The target is the reductase MabA, 3-oxoacyl-[acyl-carrier-protein] reductase, from bacteria: MNAAGWDRTDQFLNATPEFAEKVVAINYLGPVHMCSAFLPGMIEAGGGRVVNLASDAGRVGSAGETIYAGAKGGVIALTKSLAREMARHQITVNCVCPGPTDTPLFAAQPEKLKEALVKAIPFRRLARPEEVAAPVLFFASDAASFITGQVISVSGGLTMAG

The binder is a nanobody, and the starting design reads: DVQLVESGGGLVQAGGSLRLSCAASGFTFGDSLMYWGRQAPGKGREWVSGILPNSDGTAYASSVKGRFTISRDNAKNTLYLQMNNLKPEDTALYYCVKDIGNIILVRRGGDIFGYWGQGTQVTVSS

Predicted structure:
Amino acid sequence: MNAAGWDRTDQFLNATPEFAEKVVAINYLGPVHMCSAFLPGMIEAGGGRVVNLASDAGRVGSAGETIYAGAKGGVIALTKSLAREMARHQITVNCVCPGPTDTPLFAAQPEKLKEALVKAIPFRRLARPEEVAAPVLFFASDAASFITGQVISVSGGLTMAG
Amino acid sequence: DVQLVESGGGLVQAGGSLRLSCAASGFTFGDSLMYWGRQAPGKGREWVSGILPNSDGTAYASSVKGRFTISRDNAKNTLYLQMNNLKPEDTALYYCVKDIGNIILVRRGGDIFGYWGQGTQVTVSS
Repeated sequence: MNAAGWDRTDQFLNATPEFAEKVVAINYLGPVHMCSAFLPGMIEAGGGRVVNLASDAGRVGSAGETIYAGAKGGVIALTKSLAREMARHQITVNCVCPGPTDTPLFAAQPEKLKEALVKAIPFRRLARPEEVAAPVLFFASDAASFITGQVISVSGGLTMAG
Repeated sequence: DVQLVESGGGLVQAGGSLRLSCAASGFTFGDSLMYWGRQAPGKGREWVSGILPNSDGTAYASSVKGRFTISRDNAKNTLYLQMNNLKPEDTALYYCVKDIGNIILVRRGGDIFGYWGQGTQVTVSS
């Protein structure tokens, strides 16, 4: 479950068309519409920063989250394509993909699942929320002025995608 | 309806301190990334500081780092900004800001798109 709560874990074959449409509308079309609405003003101001929040599910897949993973994969692709288009406008476009993070939603999961997930992470612990925030705020800052089109997993090594 | 009401501003001499508060309602405050922004006279809006829902992840504009501390109390739906060692260039209308979702959009100069409160005036005399 992502931090936004815009998904419900279930098998792909149990998904209704209505559920699938909602997941895509919220997780993919939402960022598309925000970019469409706000990029012209950023161009007029002479530059800016766009930071999309996707998910490791969008990079490597996640059983039980198939449609959500597709939507977040779309956000990753959107990031790269917009970065190319916005470069001449001095606007960076980057994407942060959180892995498993220590949140109230995760804390509510069965202990056996939590233990198995932690064992899979090379750092052997969940990310703290501030560890996910740091790259987001870095990408939003002037310190990231030469970084665009980049996708970074914040996963303690669970996800390594090139 | 998102509502953000700032308070705690005032007139202070250079080197002084102020603590700003923002009362938030109309959304699940504990789940939201929150920011402080400001607008100095004759200037555009700029981002000042941000904080994660869990209170542990914070970030600051370089102009205020080391002097300002953002915090939140999720039980009271309240955002805070402790401002120390204030300088005349900190004079501005200070706003509590909520982002708009799974995307962060920042215009040149630090203007973050989102829901902004009415603001509280901070004036730092030399």

Residues are numbered sequentially along each chain. The site on the target is mostly nonpolar. Its helices present residues such as Met34, Phe38, Met42, Val132, Ala133, Val136 and Leu137. Beside them runs a strand from Gly48 to Leu53, and loops at the rim add Ala3, Ala4, Gly5, Trp6, Thr101 and Thr103. The nanobody can reach such a surface with its three variable loops, CDR1, CDR2 and CDR3. For the starting design, the model does not settle on a trustworthy placement, so its contacts cannot be described.

Structures and binding changes alike are computed here, and no measurement has confirmed them.

## Design 1: position 58

The first mutation is p.Thr58Val, in CDR2 of the binder. It swaps a small polar side chain for a nonpolar one of similar size. What Thr58 touches is unknown, because the starting design has no reliable placement.

Grafting p.Thr58Val onto the starting design is predicted to loosen its grip on the target. The new complex has no reliable placement either, so the contacts offer no explanation. The starting design remains the best design so far.

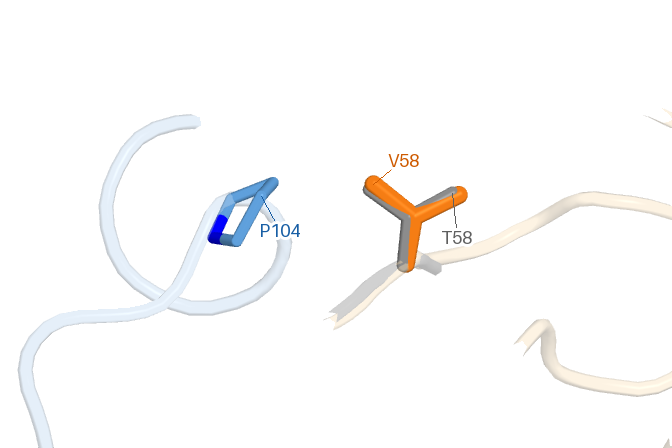
Close-up of p.Thr58Val, with the old binder laid onto the new pose: old side chain in gray, new one in orange, and target residue Pro104 in blue. Each close-up shows one of several predicted models, with close polar atoms joined by dashes; some don't hold up in repeat predictions, and the text doesn't count them.

## Design 2: position 52

The next mutation, p.Leu52Phe, is also in CDR2. It trades one nonpolar side chain for a larger, aromatic one. Again, the contacts of the old residue are unknown.

Binding after p.Leu52Phe is predicted to be weaker. No dependable placement emerges, and the cause stays open. The mutation is dropped.

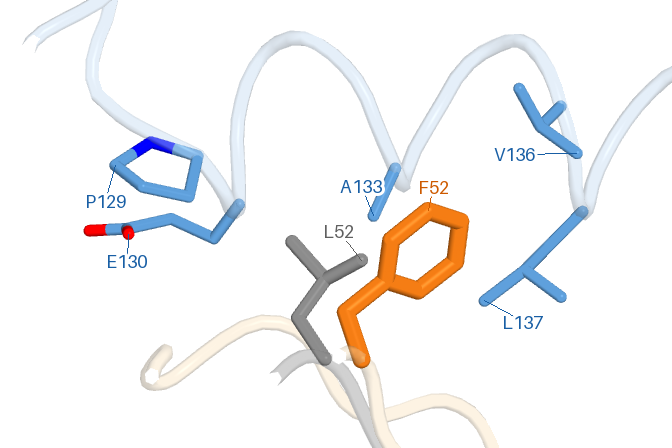
Close-up of p.Leu52Phe, with target residues Pro129, Glu130, Ala133, Val136 and Leu137.

## Design 3: CDR2 and CDR3 together

This design combines p.Asp56Ser + p.Thr58Val + p.Ile103Asn + p.Phe113Leu. The first two lie in CDR2 and the others in CDR3. None of the old residues has a known contact.

For this set, the model expects binding to rise, and now it places the binder with contacts that can be read. The side chain of Asn103 hydrogen-bonds to the target's Asn52 and to the backbone of its Pro31, and also packs against Pro31 and Met34. Leu113 packs on Phe38 and Met42. Ser56 and Val58 make only light contact, near Pro129. A polar Asn facing the target's polar Asn52 is a plausible source of help, but the four mutations cannot be separated. All four are carried forward.

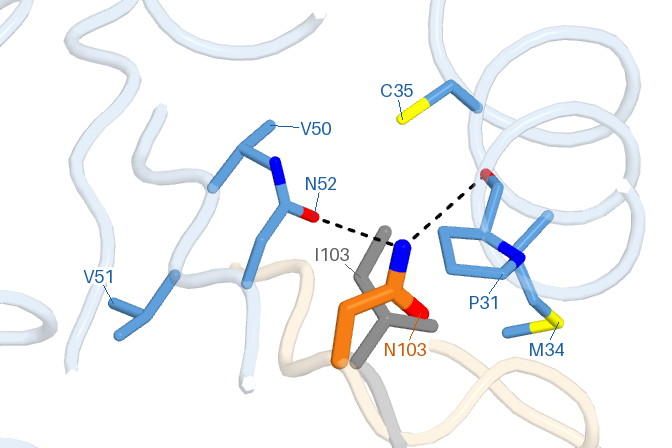
Close-up of p.Ile103Asn, with target residues Pro31, Met34, Cys35, Val50, Val51 and Asn52.

## Design 4: position 99

Here p.Asp99Gln stands alone, at the start of CDR3. In the best design so far, Asp99 packs against the target's Met34.

Compared with that design, p.Asp99Gln comes out worse in the prediction. The model no longer finds a reliable placement, so no new contact can be named. Gln is longer than Asp and may fit less well beside Met34, though this is only an inference. Asp99 stays.

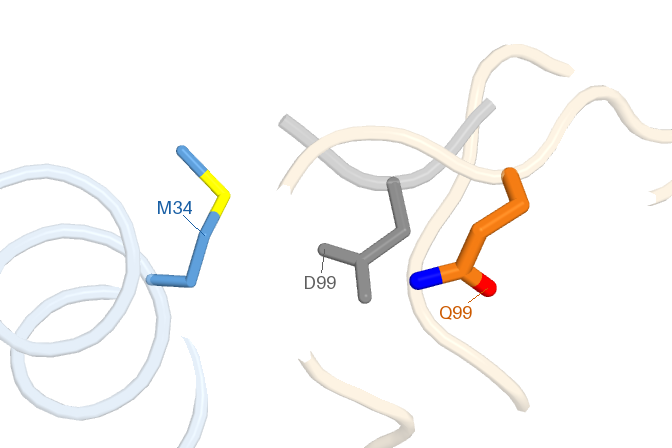
Close-up of p.Asp99Gln, with target residue Met34.

## Design 5: three glycines and a leucine

The mutations are p.Gly57Ile + p.Gly101Leu + p.Leu113Trp + p.Gly114Glu. Gly57, in CDR2, lightly touches the target's Pro129 and Ala133. In CDR3, Gly101 brushes Gly30, Pro31 and Met34, Gly114 brushes Met34 and Phe38, and Leu113 packs on Phe38 and Met42.

The consequence of this set for complex formation is predicted to be a loss. The placement is no longer reliable. All four new side chains are larger than the old ones, so crowding is a reasonable suspicion, but no single mutation can be blamed. The set is discarded.

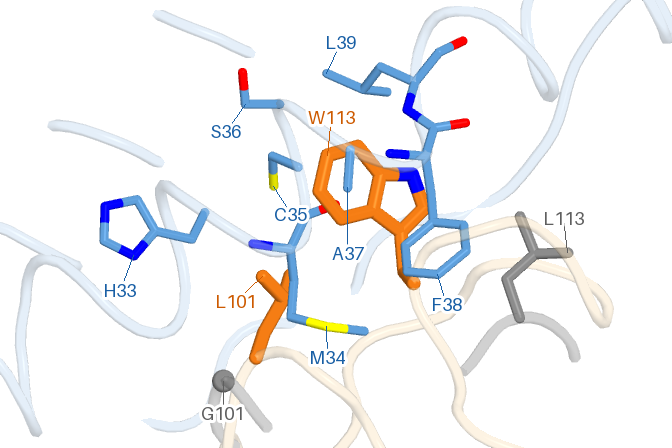
Close-up of p.Leu113Trp and p.Gly101Leu, laid onto the earlier design's pose, with target residues His33, Met34, Cys35, Ser36, Ala37, Phe38 and Leu39.

## Design 6: four positions along CDR3

This design carries p.Asn103Tyr + p.Ile104Ser + p.Val106Ser + p.Leu113Val. Asn103 holds its hydrogen bonds to the target's Asn52 and the Pro31 backbone. Ile104 packs on Val136, and its backbone hydrogen-bonds with that of Val51. Val106 pairs in the same way with the backbone of Arg49, while Leu113 covers Phe38 and Met42.

Grafting these four onto the best design so far is predicted to loosen its grip drastically. No reliable contacts remain to compare. Replacing nonpolar Ile104 with polar Ser probably suits the target's Val136 poorly, but the other three changes may matter as much. The best design so far is unchanged.

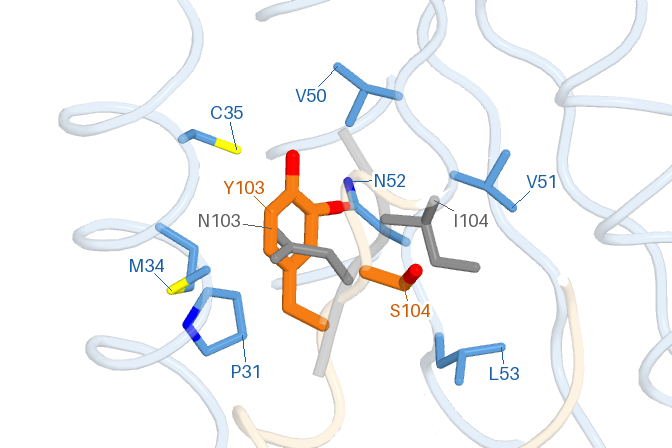
Close-up of p.Asn103Tyr and p.Ile104Ser, with target residues Pro31, Met34, Cys35, Val50, Val51, Asn52 and Leu53.

## Design 7: all three loops

The set is p.Asp31Thr + p.Val58Arg + p.Asp99Ser + p.Asn103Thr. Asp31, in CDR1, lightly touches the target's Trp6, and Val58 lightly touches Pro129, Glu130 and Ala133. Asp99 packs on Met34, and Asn103 keeps the contacts already described.

Binding after these mutations is predicted to be about the same. Thr31 packs more closely on Trp6, Arg58 makes the same light contacts as Val58, and Ser99 touches Met34 less. Thr103 keeps the hydrogen bond to Asn52 but loses the one to the Pro31 backbone. Elsewhere, the binder's Leu52 and Asn102 gain contacts with the target's Leu53, and Asn102 also bonds to the Ala4 backbone. Small gains and losses may cancel out. The set is not kept.

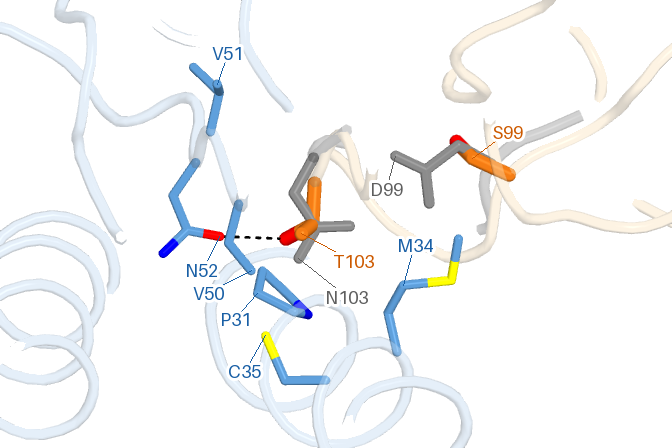
Close-up of p.Asn103Thr and p.Asp99Ser, with target residues Pro31, Met34, Cys35, Val50, Val51 and Asn52.

## Design 8: positions 31, 52 and 100

The mutations are p.Asp31Pro + p.Leu52Phe + p.Ile100Pro, one in each loop. Asp31 lightly touches the target's Trp6, Leu52 lightly touches Leu53 and Val132, and Ile100 packs on Met34.

For this set, the model expects binding to rise by a large margin. Pro31 packs on Gly5, Trp6 and Ile26. Phe52 packs on Val132, Ala133 and Val136, while Pro100 still rests on Met34. The likely theme is more nonpolar surface against a nonpolar site, with a charge removed at position 31. The share of each mutation is unknown. Since p.Leu52Phe alone is predicted to weaken the starting design, its effect may depend on its surroundings. All three are carried forward.

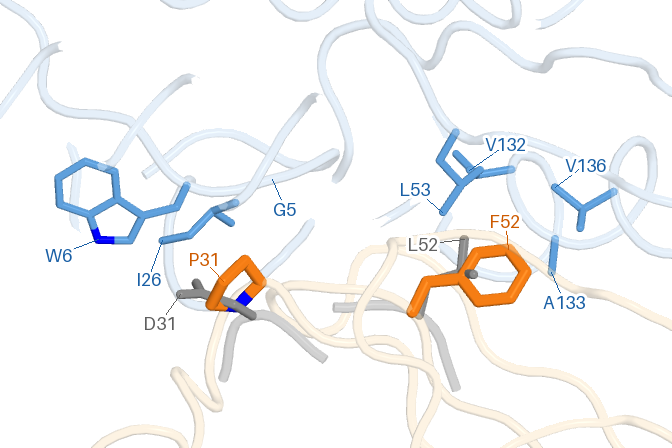
Close-up of p.Leu52Phe and p.Asp31Pro, with target residues Gly5, Trp6, Ile26, Leu53, Val132, Ala133 and Val136.

## Design 9: position 99 again

A single mutation, p.Asp99Asn, returns to the start of CDR3. Asp99 still packs on the target's Met34.

Compared with the best design so far, p.Asp99Asn comes out better in the prediction. Asn99 packs on the same Met34, so the contact itself explains little. Asn is nearly the same size as Asp but carries no charge, which may suit a nonpolar neighbor. Charge cannot be the whole story, because the longer, equally neutral Gln is predicted to be worse in an earlier background. Asn99 is carried forward.

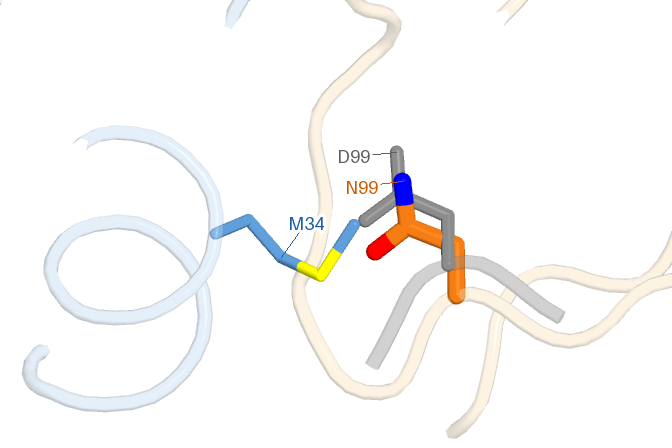
Close-up of p.Asp99Asn, with target residue Met34.

## Design 10: positions 56, 102 and 104

This design tests p.Ser56Arg + p.Asn102Ala + p.Ile104Leu. Ser56 now packs on the target's Ala3, and its side chain hydrogen-bonds to the Ala3 backbone. The backbone of Asn102 pairs with that of Leu53. Ile104 pairs with the Val51 backbone and packs on Val136.

The consequence for complex formation is predicted to be a large loss, with no reliable placement. Arg is much larger than Ser and may not fit beside Ala3, though the other two changes could contribute. The best design so far stands.

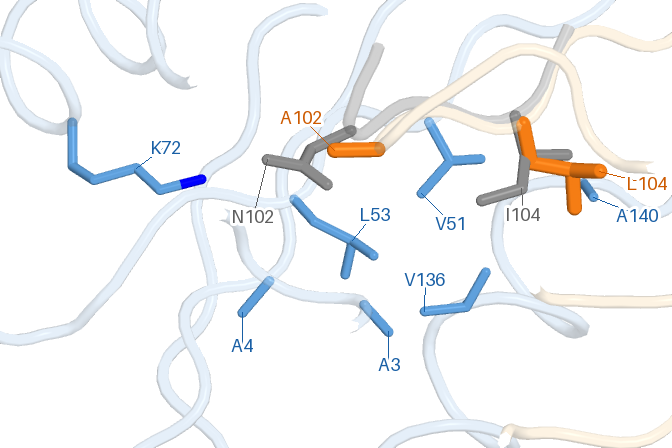
Close-up of p.Asn102Ala and p.Ile104Leu, with target residues Ala3, Ala4, Val51, Leu53, Lys72, Val136 and Ala140.

## Design 11: position 107

Only p.Arg107Ser changes, in the middle of CDR3. Arg107 packs along the target's Met42 and Ala45.

Grafting p.Arg107Ser onto the best design so far is predicted to loosen its grip severely. The binder also settles into a different pose, where the backbone of Ser107 bonds with those of Val51 and Leu53 and the residue packs on Asn52. Ser is far shorter than Arg and probably cannot replace its cover over Met42 and Ala45. Arg107 stays.

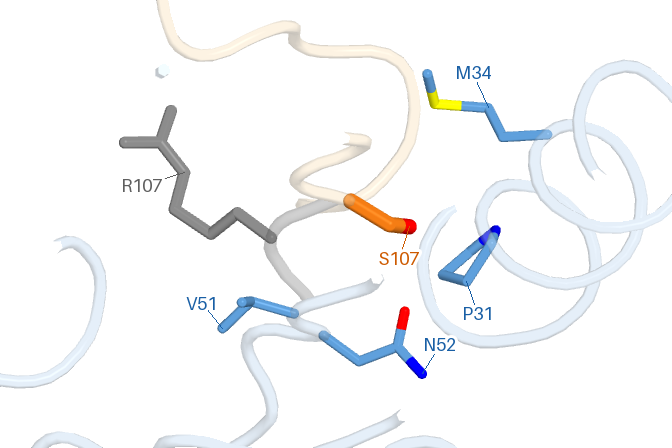
Close-up of p.Arg107Ser, with the old binder laid onto the new pose and target residues Pro31, Met34, Val51 and Asn52.

## Design 12: positions 101, 104 and 105

The set is p.Gly101Tyr + p.Ile104Leu + p.Leu105Tyr. Gly101 lightly touches the target's Gly30, Pro31 and Met34. Ile104 pairs with the Val51 backbone and packs on Val136, and Leu105 packs on Met34, Cys35, Met42 and Val50.

Binding after these mutations is predicted to be far weaker. Yet Tyr101 packs more closely on the residues Gly101 touches. Leu104 keeps its backbone bond but shifts its packing to Ala140, and Tyr105 exchanges Met42 for Phe38. Farther away, Ser56 loses its bond to the Ala3 backbone, and Pro31 and Phe52 each lose a packing contact. Two bulky Tyr side chains may disturb the fit, but the contacts do not account for so large a drop. The set is dropped.

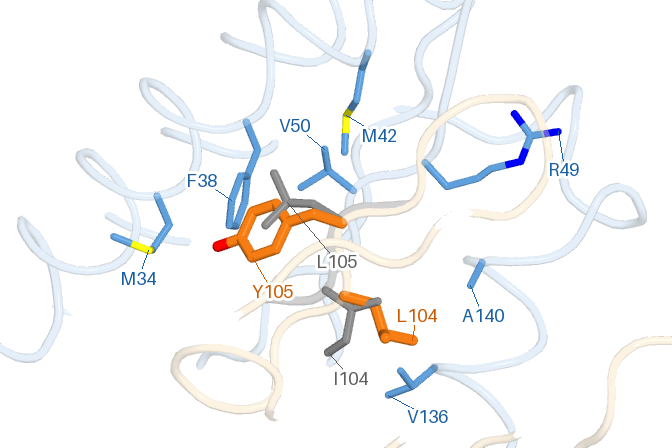
Close-up of p.Leu105Tyr and p.Ile104Leu, with target residues Met34, Phe38, Met42, Arg49, Val50, Val136 and Ala140.

## Design 13: positions 56, 58 and 103

Here the mutations are p.Ser56Asp + p.Val58Thr + p.Asn103Ile. Ser56 bonds to the Ala3 backbone of the target. Val58 packs on Pro129 and Glu130, and its backbone pairs with that of Pro129. Asn103 bonds to Asn52 and the Pro31 backbone.

For this set, the model expects binding to fall steeply. Asp56 and Thr58 keep only light contacts, and the named hydrogen bonds vanish. Ile103 packs on Pro31, Met34, Val50 and Asn52, but its nonpolar side chain cannot form hydrogen bonds, which is a likely part of the loss. The three effects remain entangled, and none of the mutations is kept.

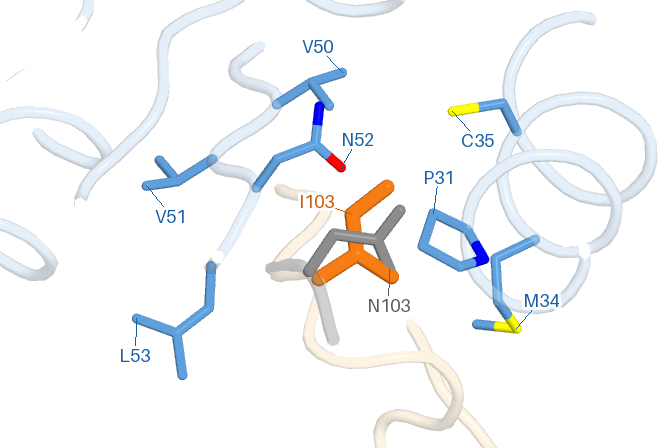
Close-up of p.Asn103Ile, with target residues Pro31, Met34, Cys35, Val50, Val51, Asn52 and Leu53.

## Design 14: position 32

The mutation p.Ser32Tyr sits alone in CDR1. Ser32 has no steady contact with the target.

Compared with the best design so far, p.Ser32Tyr comes out about equivalent in the prediction. Tyr32 does pack on the target's Ile26, but this added contact brings no clear predicted benefit. Ser32 is retained.

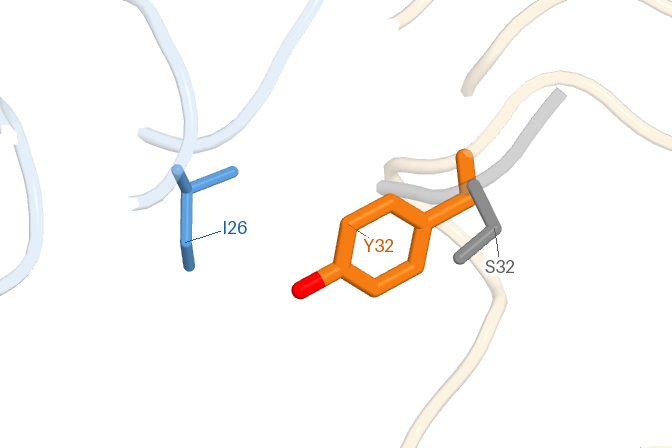
Close-up of p.Ser32Tyr, with target residue Ile26.

## Design 15: positions 54, 58 and 105

This design combines p.Asn54Gln + p.Val58Trp + p.Leu105Met. Asn54 lightly touches the target's Gly5 and Thr103. Val58 packs on Pro129 and Glu130 and has its backbone bond to Pro129, while Leu105 packs on Met34, Cys35, Met42 and Val50.

The consequence for complex formation is predicted to be no real difference. Gln54 adds a light touch on Ala3. Trp58 still packs on Pro129 but loses the backbone bond, and Met105 keeps every contact of Leu105 while adding Phe38 and Leu39. Leu and Met are both nonpolar, which may explain why position 105 accepts the exchange. The best design so far is kept as it is.

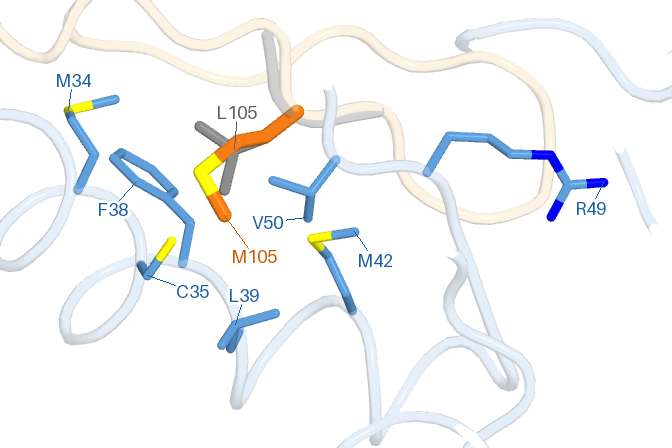
Close-up of p.Leu105Met, with target residues Met34, Cys35, Phe38, Leu39, Met42, Arg49 and Val50.

## Design 16: positions 56, 107 and 114

The mutations are p.Ser56Met + p.Arg107Leu + p.Gly114Phe. Ser56 bonds to the Ala3 backbone, Arg107 packs on the target's Met42 and Ala45, and Gly114 lightly touches Met34 and Phe38.

Grafting this set onto the best design so far is predicted to loosen its grip severely, and no reliable placement is found. Met cannot replace the side-chain hydrogen bond of Ser56, which may be one cause among several. The set is rejected.

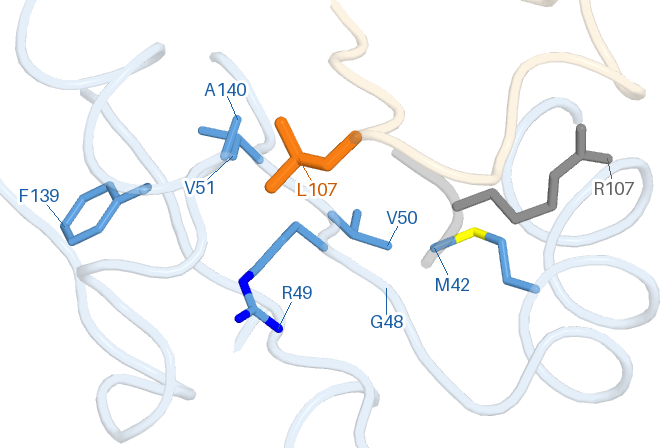
Close-up of p.Arg107Leu, laid onto the earlier design's pose, with target residues Met42, Gly48, Arg49, Val50, Val51, Phe139 and Ala140.

## Design 17: positions 52, 56, 103 and 109

This set is p.Phe52Thr + p.Ser56Asp + p.Asn103Ile + p.Gly109Asn. Phe52 packs on the target's Leu53, Val132, Ala133 and Val136. Ser56 and Asn103 hold their hydrogen bonds, and Gly109 has no steady contact.

Binding after these mutations is predicted to be far weaker, again without a reliable placement. Thr is smaller and more polar than Phe, so it probably covers the nonpolar patch less well, but the set does not isolate this effect. None of the four is adopted.

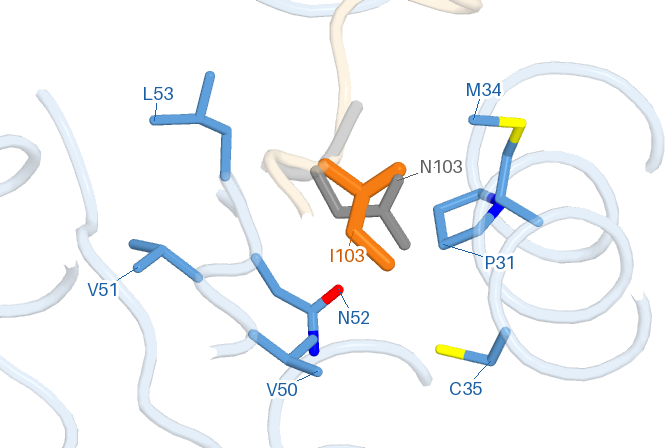
Close-up of p.Asn103Ile, with target residues Pro31, Met34, Cys35, Val50, Val51, Asn52 and Leu53.

## The best design overall

The best design overall is the one completed by p.Asp99Asn. It is predicted to bind far better than the starting design, and its modelled interface is confident. Its sequence is: DVQLVESGGGLVQAGGSLRLSCAASGFTFGPSLMYWGRQAPGKGREWVSGIFPNSSGVAYASSVKGRFTISRDNAKNTLYLQMNNLKPEDTALYYCVKNPGNNILVRRGGDILGYWGQGTQVTVSS

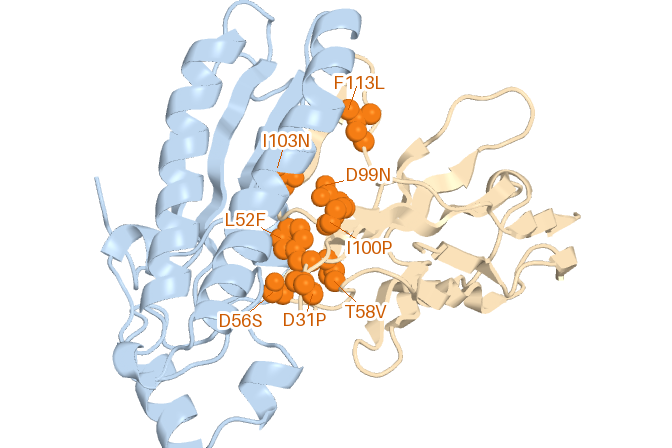
The whole final complex, with the target in pale blue, the binder in pale orange, and the side chains that differ from the start shown as orange spheres.

## What this target wants from a binder

The predictions favor a CDR3 that lies along the target's strand and covers the nonpolar helix beside it. The backbones of binder residues 102, 104 and 106 pair with target residues Leu53, Val51 and Arg49. Between them, Leu105 packs into a nonpolar patch around Met34; Met appears acceptable there, while Tyr occurs only in a losing set. Ile104 faces Val136, and both sets that replace it, with Ser or Leu, are predicted to fail.

Position 103 favors a side chain that can hydrogen-bond to the target's Asn52. Asn does so in the best design, and Thr does so in a set of equal predicted strength. Tyr and Ile appear only in sets with large predicted losses. Position 107 gives the clearest single result: Arg covers Met42 and Ala45, and Ser alone is sharply worse. At position 99, Asn is favored over Asp and Asp over Gln, each tested singly but in different backgrounds.

In CDR2, the predictions favor a broad nonpolar residue at 52, with Phe resting on Val132, Ala133 and Val136, though its benefit is seen only in combination. Position 56 seems to want a small polar residue: Ser bonds to the Ala3 backbone, and sets placing Arg, Asp or Met there all lose. Position 58 looks more forgiving, since Val, Arg and Trp all appear in designs of similar predicted strength. In CDR1, Pro31 meets Trp6 and Ile26 and belongs to a strongly improving set.

The main things to avoid are bulk at the glycines of positions 57, 101 and 114, polar replacements where the binder faces nonpolar helices, and loss of Arg107. The glycine lesson is tentative, because those changes always came with others.